# Side-chain changes in a minibinder against a bacterial OB-fold protein

The target is a bacterial OB-fold domain-containing protein: MPAEDSAEKPLIQLREILSQTAEKGDATISGVVIKRISPGNYLIHDGTGTLEVDIPHHKLPPGGLLPHTPIRLQGVIQHDGNESLEIDVDTIHWSF

The starting design is a 63-residue minibinder: MSEREVERVLRRLRRTVRRYGSSAEGYGRVARLYEYMIANGASEAALRRFSRKFRELIAEAEA

This is the structural model for those sequences.
Amino acid sequence: MPAEDSAEKPLIQLREILSQTAEKGDATISGVVIKRISPGNYLIHDGTGTLEVDIPHHKLPPGGLLPHTPIRLQGVIQHDGNESLEIDVDTIHWSF
Amino acid sequence: MSEREVERVLRRLRRTVRRYGSSAEGYGRVARLYEYMIANGASEAALRRFSRKFRELIAEAEA
């Protein structure tokens, strides 16, 4: 069984993104949904900070994510055009 | 992940919410418990129980 197919995406704390110290590249974020800011845009808290993330529409359940929903996000840390770091979300794991 | 292990995690979740509520520490601990369940192969049903229980506990704490 190839252990590397899941791409050992490092678990990154939101503080690292907010403080601009996270390295660009593959990342995993484990956190809790706080609220929906706008369609497809959510505020996430992981204990070290909060971050607004865009989640692809086809990855969301009907009606979106509920507040206080634990989630795991995976994607790519990159610049958002203003030199701030963001995560470009590829996958999300949630359960209702 | 066995049913006994799931029940243990759910008990930890209850204690976590009772102690920390919706504080930053609480959110961090909840996220770590959820990650633990995923890493240990919890079923979709078990993850659903965890998420629903957390929302129930928070709603009770805020009432």
């Amino acid at each position: 069984m190839p252990a590397e197919d899941s791409a050992e995406k490092p678990l990154i704390q939101l503080r690292e993104i907010l403080s601009q110290t996270a390295e660009k590249g593959d990342a995993t974020i484990s956190g809790v949904v706080i609220k929906r800011i706008s369609p497809g845009n959510y505020l996430i808290h992981d204990g070290t900070g909060t971050l607004e993330v865009d989640i692809p529409h086809h990855k969301l359940p009907p009606g979106g994510l509920l507040p206080h929903t634990p989630i795991r996000l995976q994607g790519v840390i990159q610049h958002d055009g203003n030199e701030s770091l963001e995560i470009d979300v590829d996958t999300i794991h949630w359960s209702f | 992940m066995s049913e006994r292990e799931v029940e243990r995690v759910l008990r930890r979740l209850r204690r976590t919410v009772r102690r920390y509520g919706s504080s930053a520490e609480g959110y961090g601990r909840v996220a770590r418990l959820y990650e633990y369940m995923i890493a240990n192969g919890a079923s979709e049903a078990a993850l659903r129980r965890f998420s629903r229980k957390f929302r129930e506990l928070i709603a009770e704490a805020e009432a």

The binder lays its second and third helices across the target's strands and nearby loops. The middle of the site is a largely nonpolar patch around target V32 and P70, bordered by H45 and H68. Target S30 and R72 form a polar flank, and the target's tail, H93 to F96, offers hydrogen bonds to helix 3.

All structures and outcomes here come from computation, and none has been confirmed by experiment. Each mutant is compared with the incumbent, the best design up to that point, and changes are always made in the binder.

## The strand surface and its borders

The first mutant changes Y to W at position 34, in helix 2, where the tyrosine rests against target P70 and I71. The predicted effect is positive, and this mutant becomes the incumbent. The tryptophan keeps both contacts and reaches target W94, while binder R48 gains a backbone hydrogen bond to target S95. An indole may suit this mostly nonpolar spot better than a ring tipped with a hydroxyl.

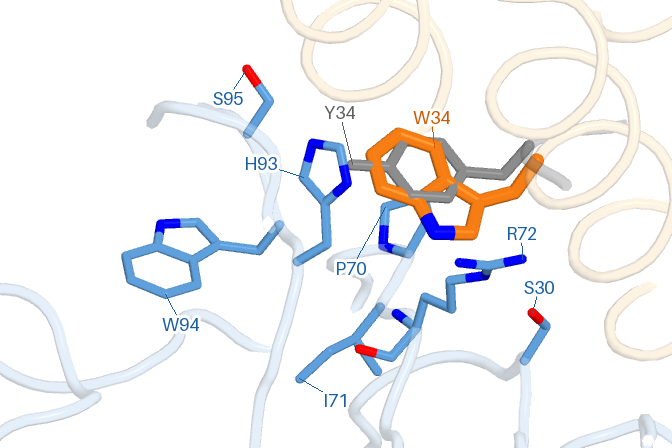
Y to W at position 34, with the old side chain gray, the new one orange, and target residues including P70, I71 and W94 blue. Here and below, any dashes link polar atoms that lie close in one sampled model; the text counts only contacts that most of the models share.

In helix 3, binder I58 leans on target H68. Changing I to A at position 58 leaves the design about as likely to bind, by the model, and the incumbent stays. Alanine still meets that histidine, although binder R55 loses its hydrogen bond to target T69. The extra bulk of isoleucine seems to add little.

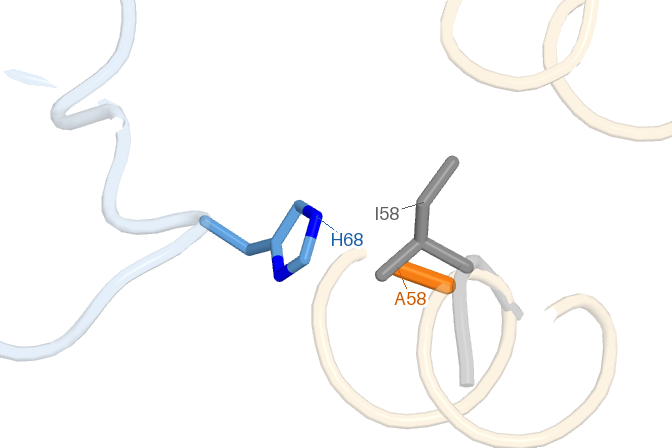
I to A at position 58, beside target H68.

Next comes E to K at position 35, where the helix 2 glutamate hydrogen-bonds to target S30 and forms a salt bridge with target R72. The change is predicted to destabilize the complex severely. The model cannot place this binder reliably, plausibly because a positive lysine now faces a positive arginine.

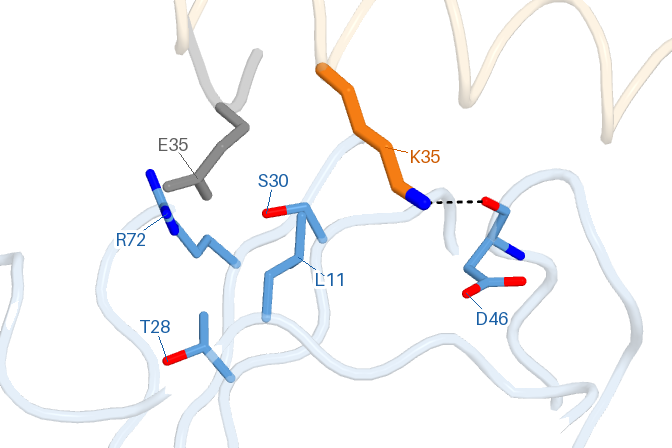
E to K at position 35, near target S30, D46 and R72.

Binder F54, in helix 3, sits among target V32, H68 and P70. With F to Y at position 54, the design is more likely to bind, by the model, and the change is carried forward. The ring touches the same three residues, so the contacts do not explain the gain. Perhaps the hydroxyl suits the polar border near the histidine.

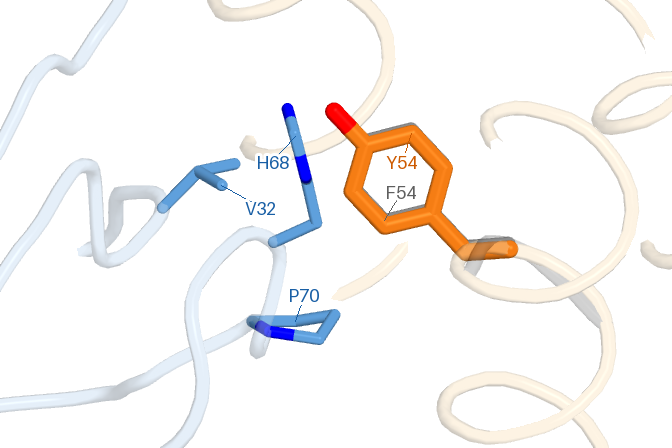
F to Y at position 54, among target V32, H68 and P70.

## The target's tail

Changing E to L at position 44 replaces a helix 3 glutamate that hydrogen-bonds to target H93 in the incumbent. The predicted effect is negative. Leucine only grazes target S95, and binder Y27 loses its packing against target H68. A hydrocarbon side chain cannot accept a hydrogen bond, which probably accounts for the cost.

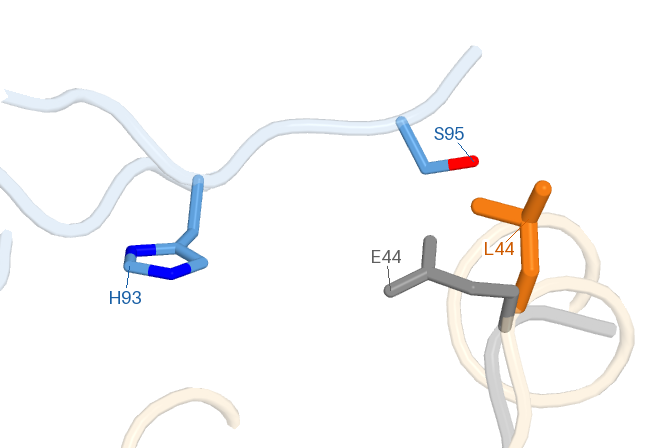
E to L at position 44, near target H93 and S95.

Further along that helix, binder S51 bonds to the backbone of target S95. The mutant with S to E at position 51 is far less likely to bind, by the model. Glutamate makes hydrogen bonds to target T69 and S95 and presses against target P70, but binder E44 and R48 lose their bonds to the tail, and binder Y27 comes off target H68. The longer, charged side chain seems to make its contacts at the expense of its neighbors.

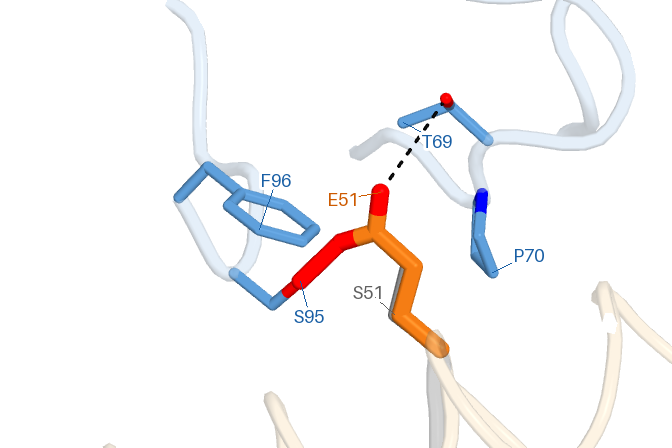
S to E at position 51, with target T69, P70, S95 and F96.

## The central patch and the polar flank

Binder V30, in helix 2, lies against target V32. For V to A at position 30, the predicted effect is neutral, so valine is retained. Alanine scarcely reaches the target valine, while binder E35 picks up packing with target L11 and S30. The original contact is apparently either dispensable or easily offset.

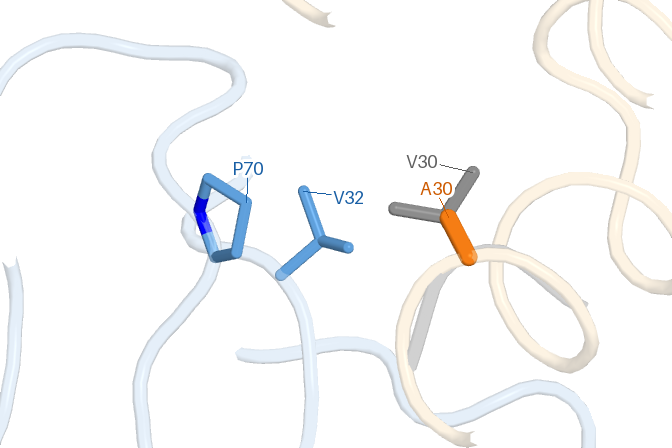
V to A at position 30, near target V32 and P70.

One mutant combines E to Y at position 35, I to H at position 38 and L to S at position 47. The glutamate bonds to target S30 and R72, the isoleucine rests on that same arginine, and the leucine touches target H93. Together the changes are predicted to stabilize the complex, and all three pass into the incumbent.

Binder Y35 now lies against target L11, S30 and R72 and hydrogen-bonds to target E8. Binder H38 bonds to target E8 and R72, whereas binder S47 hardly meets the tail. Binder A31 gains a backbone hydrogen bond to target S30, and binder W34 bonds to the backbone of target I71 while trading target W94 for H93. Polar rings that both pack and bond may suit this flank, but this mutant alone cannot divide the credit.

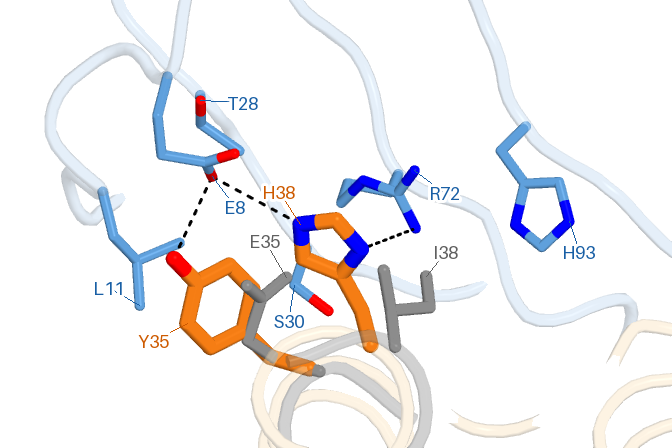
E to Y at position 35 and I to H at position 38, with target E8, L11, S30 and R72.

Another combination is A to F at position 24, Y to W at position 35 and E to H at position 62. The alanine just brushes target H45 and G47, the tyrosine holds the flank and bonds to target E8, and the glutamate skims target H68. The predicted effect is strongly negative. The binder shifts, its F24 meeting target H45 and its H62 finding no lasting partner. Binder W35 keeps target L11 and S30 but loses E8 and R72, and binder A31 no longer packs against target S30 and G31. Added bulk may displace helix 2, though no single change can be blamed.

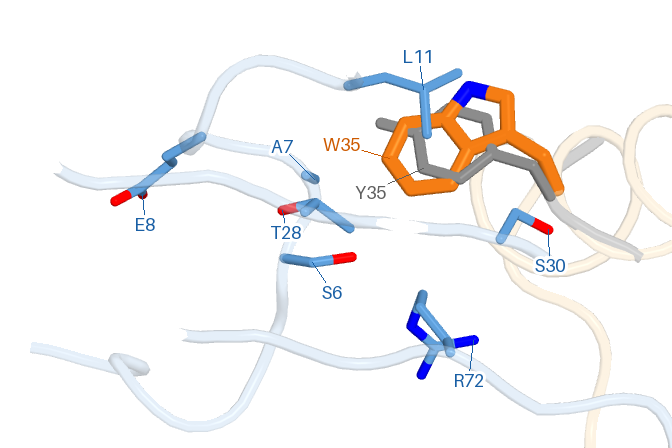
Y to W at position 35, near target E8, L11, S30 and R72.

Now consider Y to W at position 54, where the tyrosine contacts target V32, H68 and P70. This is predicted to destabilize the complex greatly. Tryptophan keeps those partners, but helix 2 loosens: binder V30 and A31 lose packing, and binder W34 loses its bond to target I71. A six-membered ring seems to fit here, whereas the larger indole may prop the neighboring helix away.

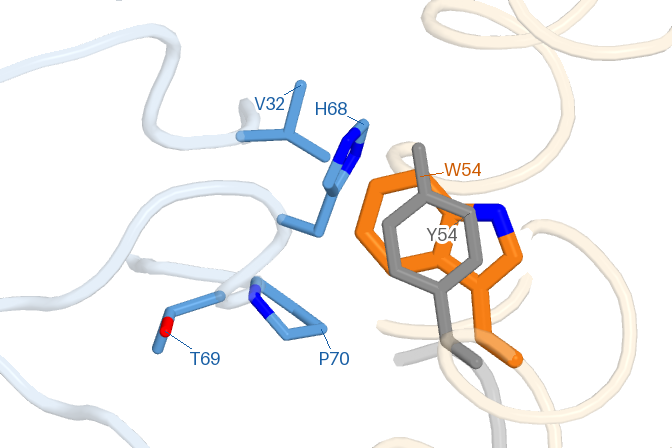
Y to W at position 54, among target V32, H68, T69 and P70.

The next mutant carries Y to M at position 27, H to E at position 38 and E to K at position 44. In the incumbent, the tyrosine spans target V32, I34, H45 and H68, the histidine bonds to target E8 and R72, and the glutamate bonds to target H93 and S95. By the model, this design is much less likely to bind. Methionine retains only target V32 and H45, and lysine barely reaches target S95. Binder E38 forms a salt bridge with target R72 but makes no bond to target E8. Losses at all three places may add up, and their shares are unknown.

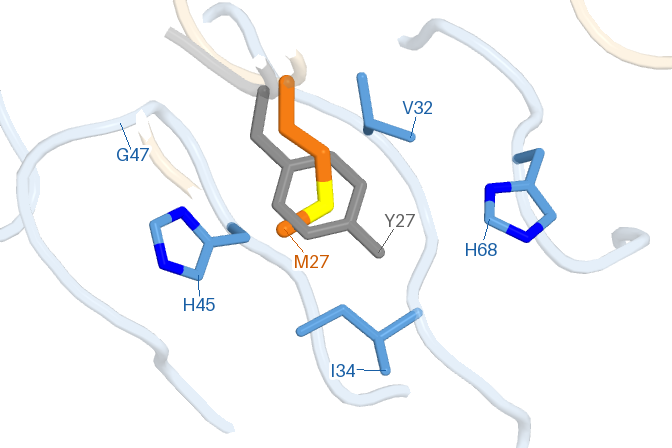
Y to M at position 27, with target V32, I34, H45 and H68.

Changing V to F at position 30 again alters the side chain that meets target V32. The predicted effect is large and negative. No dependable binding arrangement emerges, so there are no new contacts to read. Since alanine is tolerated here, the likely trouble is a ring too large for the space.

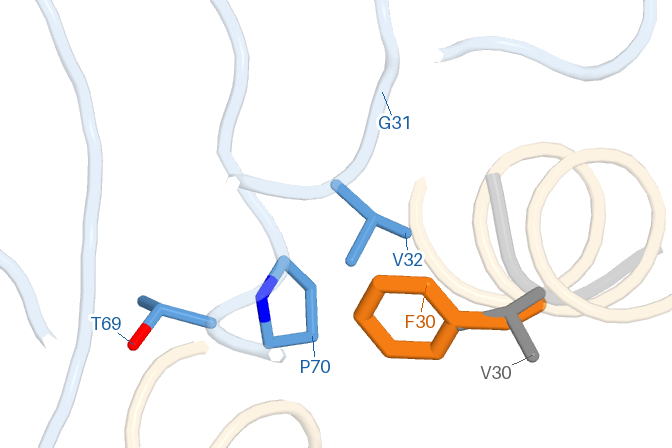
V to F at position 30, overlaid on the incumbent's pose near target G31, V32 and P70.

Y to N at position 27, Y to R at position 35 and R to S at position 55 are made together. The two tyrosines cover the central patch and the flank, respectively, while the arginine lies along target L66, H68 and F96 and bonds to target T69. The set is predicted to destabilize the complex sharply, and the model settles on no trustworthy placement. Shorter side chains at positions 27 and 55 probably give up packing, and binder R35 may repel target R72, but these causes cannot be separated.

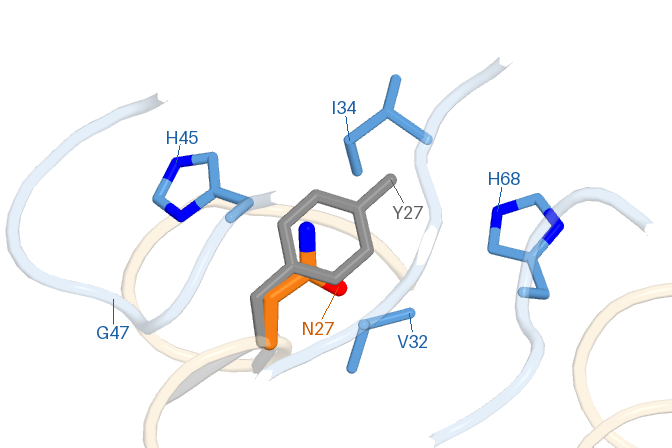
Y to N at position 27, overlaid on the incumbent's pose with target V32, I34, H45 and H68.

Y to E at position 35 restores the starting residue in place of the ring that bonds to target E8 and covers target L11, S30 and R72. The model makes this mutant less likely to bind. Glutamate recovers its hydrogen bond to target S30 and its salt bridge with target R72, but lacks the ring's packing and its link to target E8. This single change shows that tyrosine is preferred alongside binder H38 and S47, probably because it engages more of the flank.

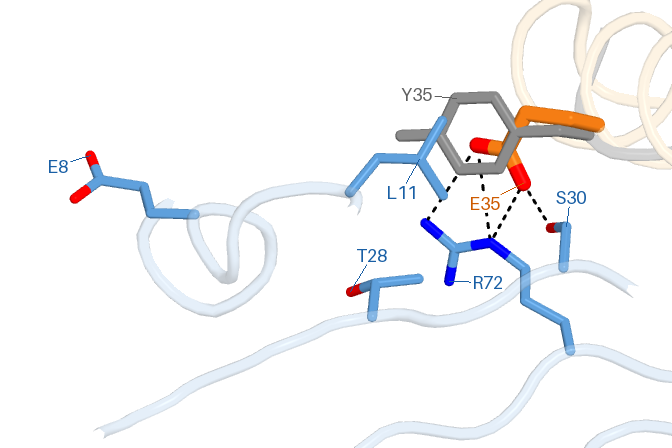
Y to E at position 35, with target E8, L11, S30 and R72.

Binder W34 rests on target P70, I71 and H93 and bonds to the backbone of that isoleucine. Changing W to F at position 34 is predicted to leave stability about the same, and the incumbent keeps tryptophan. The binder shifts so that phenylalanine meets target G31, P70 and F96, while binder S22 gains a hydrogen bond to target H68. New contacts seem to offset lost ones, suggesting that neither the size of the indole nor its hydrogen bond is essential.

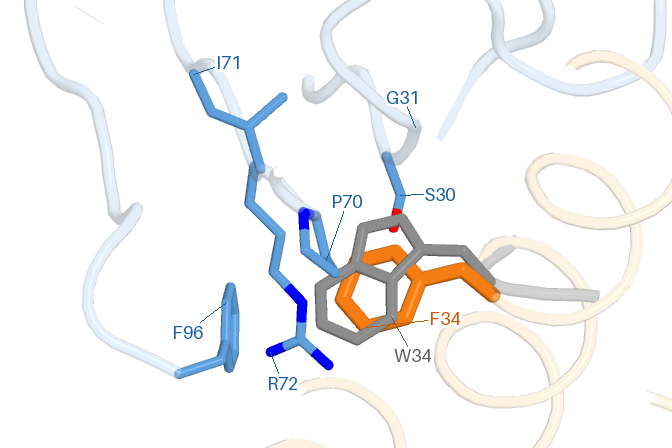
W to F at position 34, with the incumbent overlaid on the new pose near target G31, P70, I71 and F96.

With Y to P at position 54, the residue replaced is again the ring among target V32, H68 and P70. Binding becomes far less likely, by the model, and no reliable complex is found. Proline removes the aromatic surface and lacks the backbone NH that a helix uses for hydrogen bonding, so it may also distort helix 3.

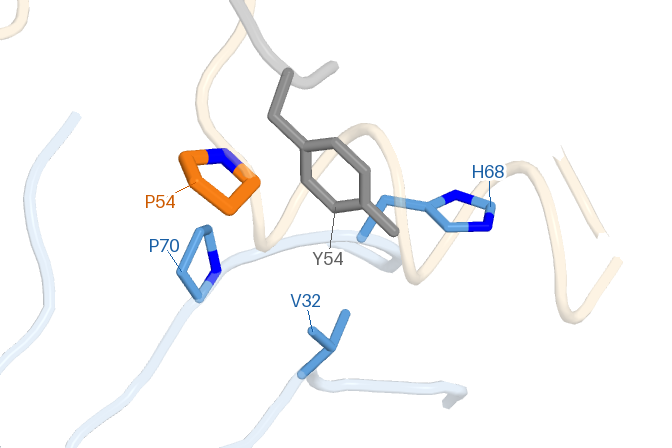
Y to P at position 54, overlaid on the incumbent's pose among target V32, H68 and P70.

## The loop around target G47

This mutant joins A to W at position 24, G to Q at position 28 and Y to F at position 54. The alanine lightly touches target H45 and G47, the glycine skims target D46 and G47, and the tyrosine sits on the central patch. The predicted effect is heavily negative, with no convincing placement of the binder. Phenylalanine at position 54 is less favored than tyrosine but supports a modelled complex in earlier designs. Crowding of the loop by the two enlarged side chains is therefore a reasonable suspicion, although neither is tested alone.

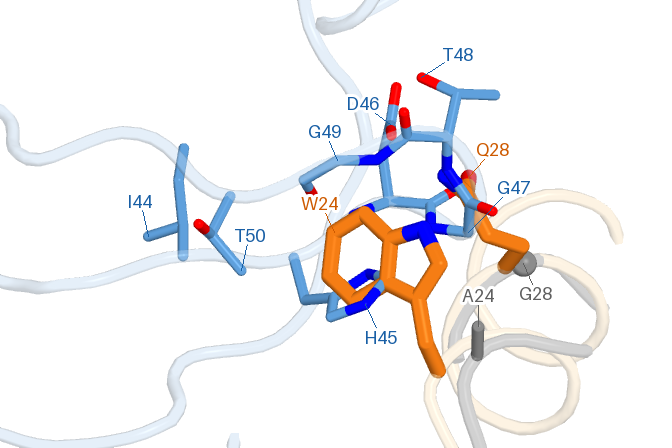
A to W at position 24 and G to Q at position 28, overlaid on the incumbent's pose beside target H45, D46 and G47.

## The whole interface

The best design in the series is: MSEREVERVLRRLRRTVRRYGSSAEGYGRVARLWYYMHANGASEAASRRFSRKYRELIAEAEA

It carries W34, Y35, H38, S47 and Y54, and by the model it is far more likely to bind than the starting design.

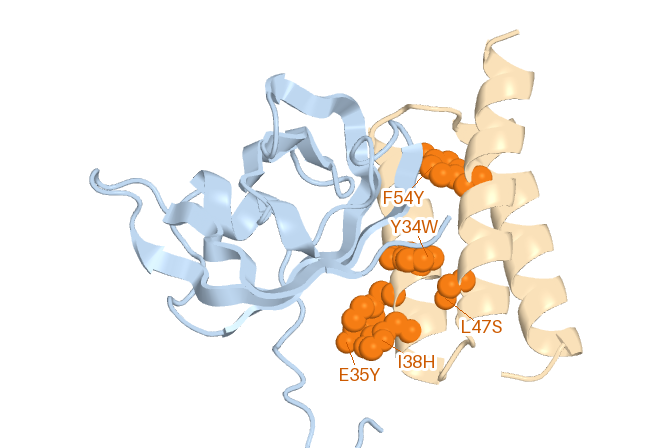
The final complex, with the target pale blue, the binder pale orange and the side chains that differ from the start shown as orange spheres.

The predictions favor aromatic rings of suitable size across the central patch. Binder position 54 prefers tyrosine to phenylalanine, and position 34 takes tryptophan or phenylalanine. Binder Y27 also packs broadly, although it is only replaced alongside other changes. On the flank by target E8 and R72, the favored arrangement combines packing with hydrogen bonds, using tyrosine at position 35 accompanied by histidine at 38. Along the tail, the predictions favor a hydrogen-bond acceptor such as glutamate at position 44 and a small polar serine at 51. Positions 30 and 58 each tolerate alanine.

They disfavor a positive charge at position 35, a bulky ring at 30, leucine at 44, glutamate at 51, and tryptophan or proline at 54. More tentatively, they favor keeping positions 24 and 28 small, where helix 2 passes the target's loop.